The surface covered by this nanobody, on a bacterial Ni/Fe hydrogenase target, combined an exposed beta strand, neighboring helices with hydrophobic patches, and several acidic side chains. The structures and binding effects described here are a model's computed estimates, and none was measured.

Target sequence: MNLPPTLIIGIGNPSRGDDALGPRCIERLEAMALPGVELLTDFQLQVEYALDLQGREQVIFIDAAASGPEPFLYGPVAAMEDVSYSSHALSPGALLHAYQKLYGEPPPACVMAIRGYGFELGEGLTEQAAGNLEAALAALTETMGCGSASGRQSS

Starting nanobody: QVQLAESGGGLVQAGGSLRLSCAASGRTFSGKAVGWFRQAPGKERDFVAGIRWSSGSTYYADSVKGRFTITRDNYKNTLYLQMDSLKPEDTAVYYCKGLVQTSGGNYYQTVWGQGTLVTVSS

Predicted complex (target, then binder):
């Protein structure tokens, strides 16, 4: 099998402060050379990525969150009806729904939503967002997965 | 950085046809999904059609199903969009979008073309 079983998609605009959290996380994961992992980054999630979900054992979406839990929220996401195909705001749930229309049950999927604080054009990561990124990387490397139905547990 | 070049746009009467091409310079298209988007004046950029380069599997926006056909040619490293039964509402700048692999890894970044204008007159 040539297809890496884990697809990780990092979303964000690297030029807008903490919106770089997704792409920055992908850069860090790439440097780790993780076996069985394929990495993809984009400014926004695009509906044609449903075609790249086929054959995966799991999918992980990484994005910045302007609100919500610190340092991050890491948990499962399911297909949900959102029929917008514009570049404006395609959610992970909407992408999984597009997959479902094509192929049936999508692979297990998780969101890693890393808490950010400043999203201004031309700014780098805030210090607190950089700390949250480190926490997210630690969580991803400890528990790379969305909770397989077969019950494989890392203790 | 890899550049995508669209061609084949122009002015066409309603009911007519056009074929858009998108060629990648420097590197081949990856095995990942690639596609066409369009942006009409005053509107957001919308998805039109996608194809997974490795398998040839396709996905179309509802507004173009049955009228548009996306294809690829691995030998020429070129993505195509055949547009038939064109309507005035298809008037837009059409963009090619691809994924390119970074050197030696399983890391893919998006690349957009410059766009090609399609005008459909009534």
């Amino acid at each position: 099998m040539n297809l890496p079983p884990t697809l990780i998609i990092g979303i964000g605009n690297p030029s807008r402060g903490d919106d770089a959290l997704g792409p920055r996380c992908i850069e860090r994961l790439e440097a780790m050379a993780l076996p069985g992992v394929e990495l993809l980054t984009d400014f926004q999630l695009q509906v044609e990525y449903a075609l790249d979900l086929q054959g995966r054992e799991q999918v992980i979406f990484i994005d910045a969150a302007a609100s919500g839990p610190e340092p991050f929220l890491y948990g499962p996401v399911a297909a949900m009806e959102d029929v917008s195909y514009s570049s404006h705001a395609l959610s992970p749930g909407a992408l999984l729904h597009a997959y479902q229309k094509l192929y049936g049950e999508p692979p297990p999927a998780c969101v890693m939503a890393i808490r950010g604080y400043g999203f201004e054009l031309g700014e780098g990561l805030t210090e607190q967002a950089a700390g949250n990124l480190e926490a997210a990387l630690a969580a991803l490397t400890e528990t790379m997965g969305c909770g397989s139905a077969s019950g494989r547990q890392s203790s | 950085q890899v550049q995508l070049a669209e061609s084949g746009g122009g002015l066409v009467q309603a009911g007519g046809s056009l074929r858009l091409s998108c060629a990648a310079s420097g590197r081949t298209f990856s095995g990942k999904a690639v596609g066409w988007f369009r942006q009409a004046p005053g509107k957001e950029r919308d998805f039109v059609a996608g194809i997974r380069w490795s398998s040839g599997s396709t996905y179309y926006a509802d507004s173009v199903k049955g009228r548009f056909t996306i294809t690829r040619d691995n030998y020429k490293n070129t993505l195509y969009l055949q547009m038939d039964s064109l309507k005035p509402e298809d008037t837009a700048v059409y963009y090619c979008k691809g994924l390119v692999q970074t050197s030696g890894g399983n890391y893919y970044q998006t690349v957009w073309g410059q766009g090609t204008l399609v005008t459909v007159s009534s």

Numbering is sequential along each chain, not by an antibody scheme. Every replacement was made in the binder, and each trial was compared with the working design, the best found up to that point.

The first trial, Y108I in CDR3, was predicted to bind far worse. The tyrosine had rested against target E38 and hydrogen-bonded to it, while its backbone paired with target L39 and T41. The variant could not be placed reliably, so the explanation is an inference: isoleucine offers E38 neither a broad ring nor a hydroxyl.

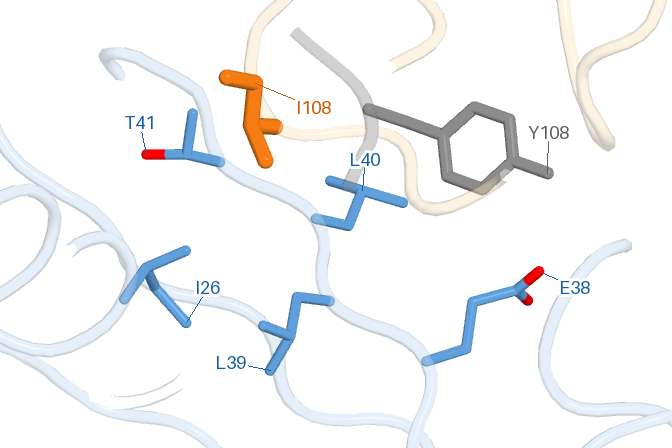
Y108I overlaid on the earlier pose near target E38, L39 and T41, with the old side chain gray, the new one orange and target residues blue. Dashes in these pictures mark polar contacts in a single prediction; the text goes by what most predictions agree on, which may be fewer bonds.

With N106T, also in CDR3, predicted binding again became far worse. The asparagine had hydrogen-bonded to the backbone of target V37 and paired its own backbone with target L39. The new pose was uncertain, but threonine's branched side chain may suit this strand edge poorly.

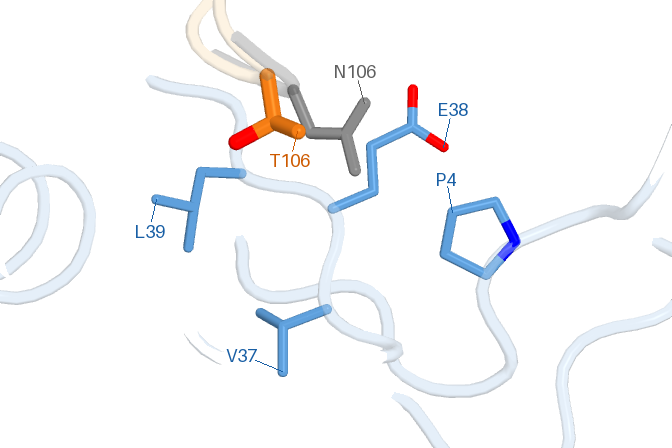
N106T beside target V37, E38 and L39.

R52Y/Y108D/T110I was also predicted to bind far worse, with no dependable pose. Binder R52, in CDR2, had hydrogen-bonded to the backbone of target L51, and binder T110 to target D42. Aspartate at 108 might also repel target E38, but the three effects could not be separated.

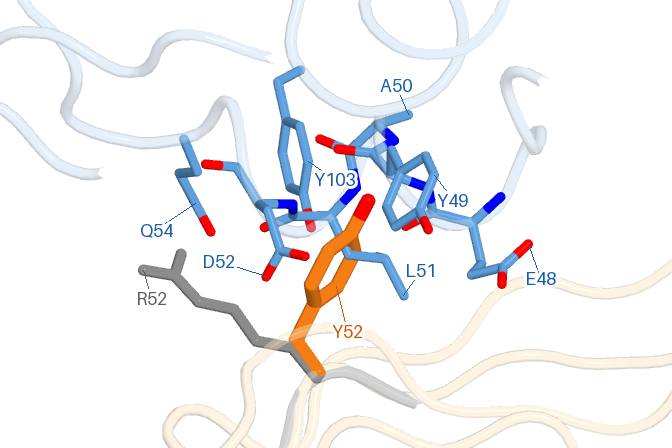
R52Y overlaid on the earlier pose near target L51, D52 and Q54.

Next came A33T/Y59L/N106Y, which was expected to bind worse. Binder A33, in CDR1, had sat against target E48 and L51, while Y59, in CDR2, had covered target V47, L51, A98 and L102. These contacts and those of binder N106 were all at stake, and the uncertain pose singled out no cause.

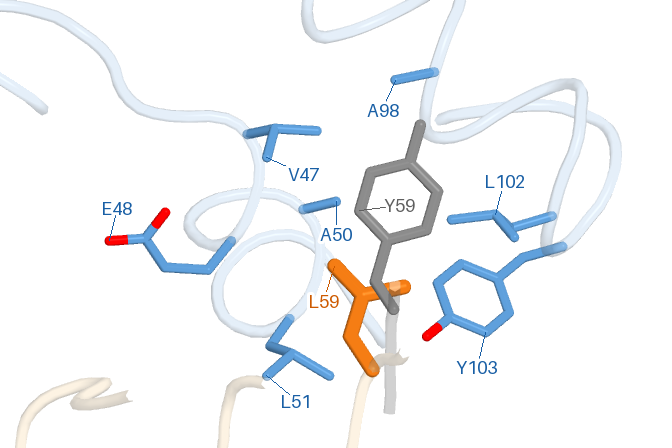
Y59L among target V47, L51, A98 and L102.

The model expected N106D/Y107F/Y108R to bind far worse and found no convincing placement. Binder Y107 had lain against target I26, E30, L39 and T41. Phenylalanine kept that ring, but both flanking side chains became charged, which may have unsettled the CDR3 segment running along the target strand.

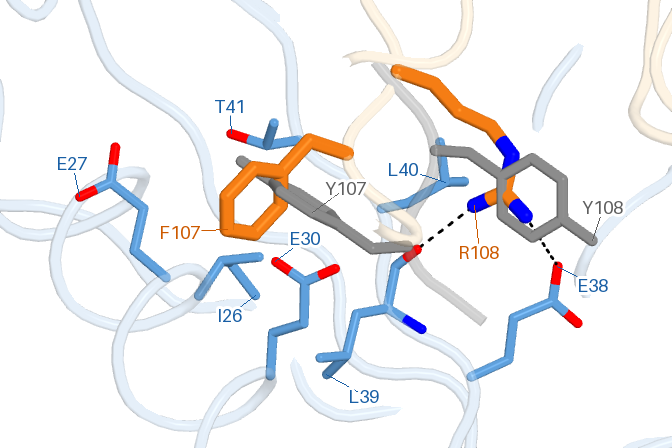
Y107F and Y108R near target I26, E30, E38, L39 and T41.

K97L, at the base of CDR3, gave a design predicted to bind far worse. The lysine had formed salt bridges with target D42 and E48 and a hydrogen bond with target Y49. Leucine can make none of these, and although its pose was unresolved, it plausibly left the two acids without a countercharge.

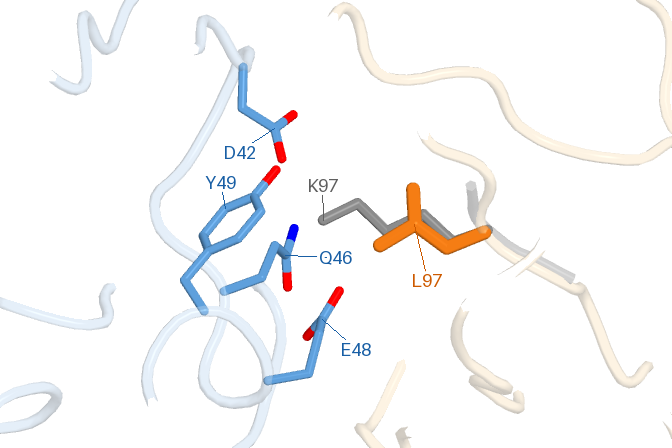
K97L overlaid on the earlier pose near target D42, E48 and Y49.

Y59W was likewise computed to bind far worse. Tryptophan is hydrophobic, like the target patch around V47, L51 and L102 that the tyrosine had covered, but its double ring may have been too bulky. No trustworthy structure emerged to confirm this.

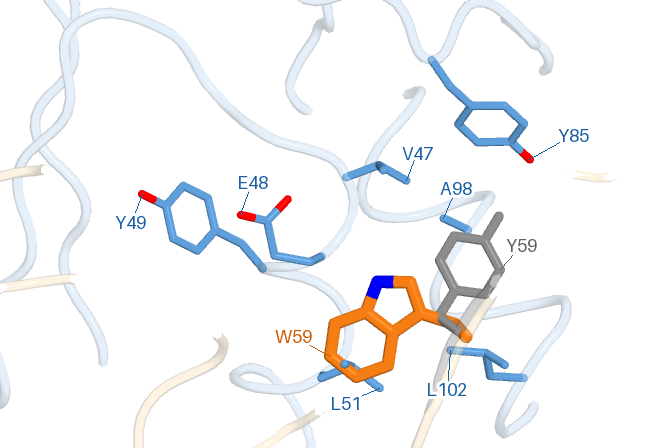
Y59W overlaid on the earlier pose near target V47, L51, A98 and L102.

Y107R was predicted to bind better and joined the working design. Arginine kept the tyrosine's contacts with target I26, E30 and L39, gave up T41, and added a salt bridge to E30. Its long stem could apparently stand in for the ring while its charged tip met the acid. Elsewhere, binder T102 gained a hydrogen bond to target E30, and binder E44 lost touch with target H88.

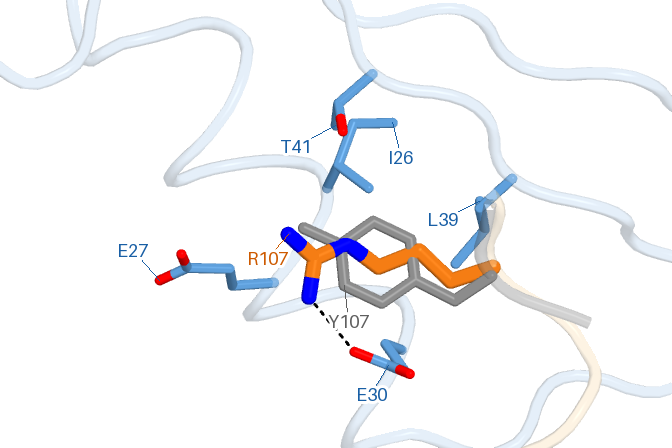
Y107R beside target I26, E30 and L39.

On this new background, N106L was predicted to bind far worse, and its placement was unclear. The asparagine's remaining steady contact had been its backbone pairing with target L39, which leucine could in principle keep. The contacts therefore left the result unexplained, though asparagine may have supported the loop's shape.

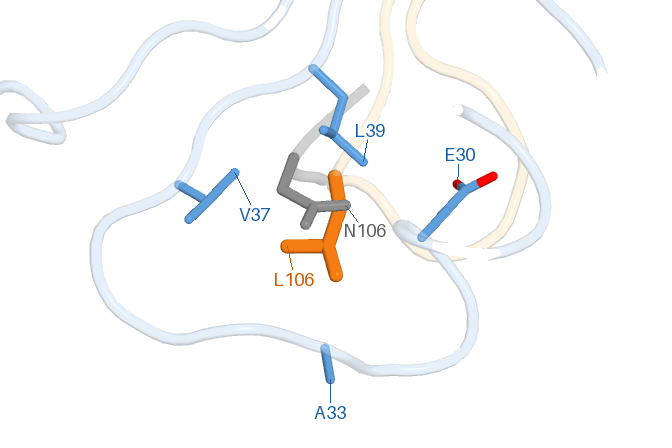
N106L near target V37 and L39.

For A33Q/T58I/G104R, the prediction was far worse binding, without a settled pose. Binder T58 had only grazed target L51, and binder G104 had made no lasting contact. Glutamine might have crowded the space at binder position 33, but losing a flexible glycine from CDR3 could also have mattered.

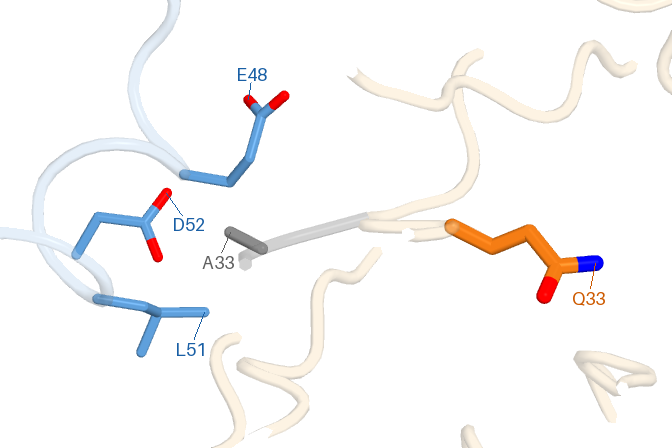
A33Q overlaid on the earlier pose near target E48, L51 and D52.

A33L alone was also expected to bind far worse. The alanine had nestled against target E48 and L51, with a backbone hydrogen bond to target D52. The variant's pose was unreliable, but every larger residue tried here had accompanied a predicted loss, suggesting little spare room.

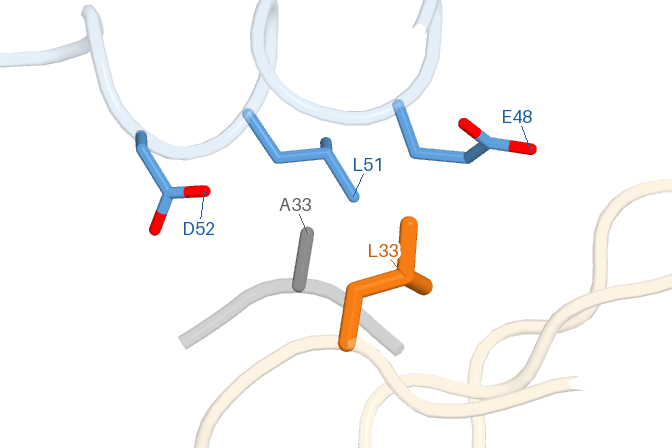
A33L beside target E48, L51 and D52.

Y59L/V100A/Q109E was predicted to bind better, and all three replacements were carried forward. Leucine covered target V47, L51 and L102, as the tyrosine had in the working design. In CDR3, position 100 still made no steady contact and 109 still just brushed target T41. The contacts neither explained the gain nor assigned it to one replacement. Y59L had also appeared in an earlier, unfavorable combination, a reminder that a group's result is no verdict on each member.

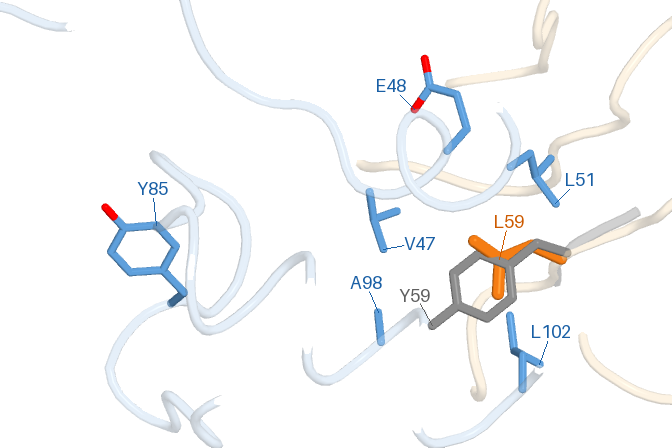
Y59L against target V47, L51 and L102.

Predicted binding was far worse with Y108V, which could not be positioned with confidence. The tyrosine had still lain against target E38 and paired its backbone with target L39 and T41. Valine, like isoleucine, generally favors strands, so the ring's contact with E38 seemed the likelier thing missing.

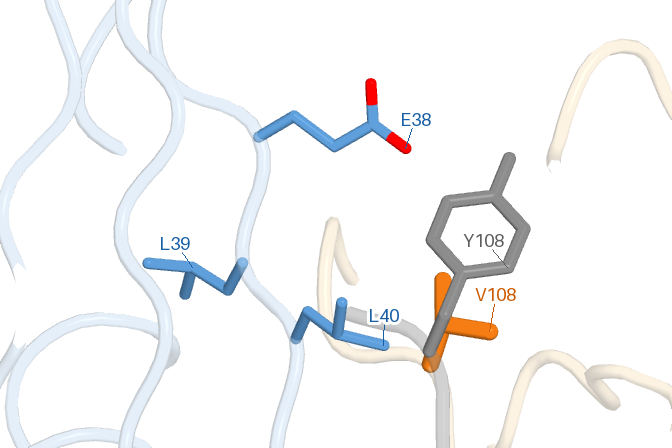
Y108V near target E38, L39 and L40.

T110A yielded a design computed to bind better, and it was kept. The threonine had by then been hydrogen-bonding to target D42 and Y49. Alanine gave up those bonds but rested against D42 and formed a backbone hydrogen bond with target T41. The smaller side chain may have let CDR3 settle closer and extend its strand pairing.

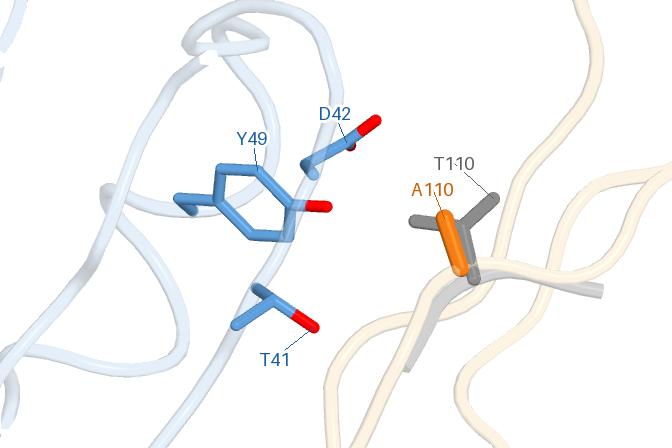
T110A near target T41, D42 and Y49.

L99Y, in CDR3, was predicted to bind far worse. Tyrosine retained the leucine's contacts with target L40 and Y49 and added a hydrogen bond to Y49, while binder Y108 gained contact with target L40. However, binder K97 lost its hydrogen bond to target Y49, and binder K32 its contact with target D52. The larger ring may have displaced useful neighbors.

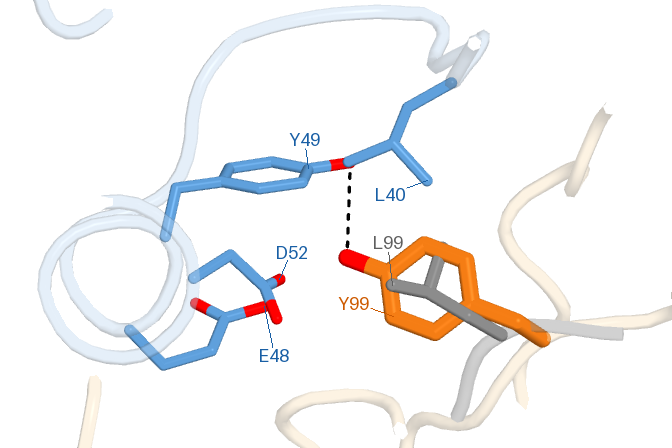
L99Y among target L40, E48, Y49 and D52.

The best design overall carried Y59L/V100A/Y107R/Q109E/T110A. It had a confidently modeled interface and was predicted to bind far better than the starting nanobody.

Final nanobody: QVQLAESGGGLVQAGGSLRLSCAASGRTFSGKAVGWFRQAPGKERDFVAGIRWSSGSTLYADSVKGRFTITRDNYKNTLYLQMDSLKPEDTAVYYCKGLAQTSGGNRYEAVWGQGTLVTVSS

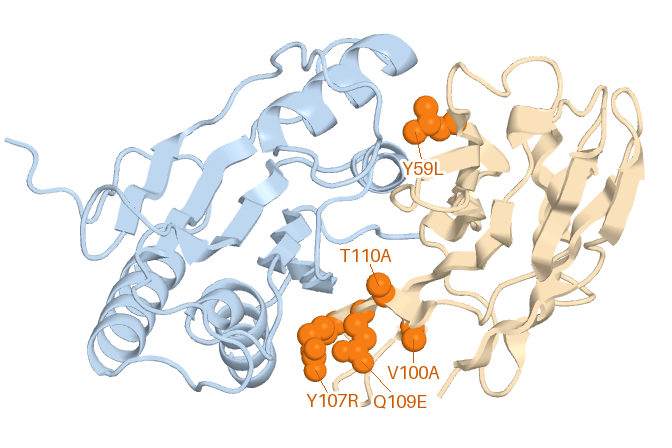
The final complex, with the target pale blue, the binder pale orange and side chains that differ from the start as orange spheres.

For this target, the predictions favored a CDR3 paired backbone to backbone with target L39 and T41, with asparagine at binder position 106, tyrosine at 108 and a small alanine at 110. They favored positive charges facing the acids: binder K97 at target D42 and E48, and binder R107 at target E30. Elsewhere they preferred modest nonpolar side chains, with alanine at binder position 33, leucine at 99, and leucine accepted at 59. Binder K32, F37, F47 and R52 also contributed contacts, though none was tested alone. The changes to avoid, by these predictions, were added bulk at 33, 59 or 99, loss of the charge at 97, and replacement of N106 or Y108.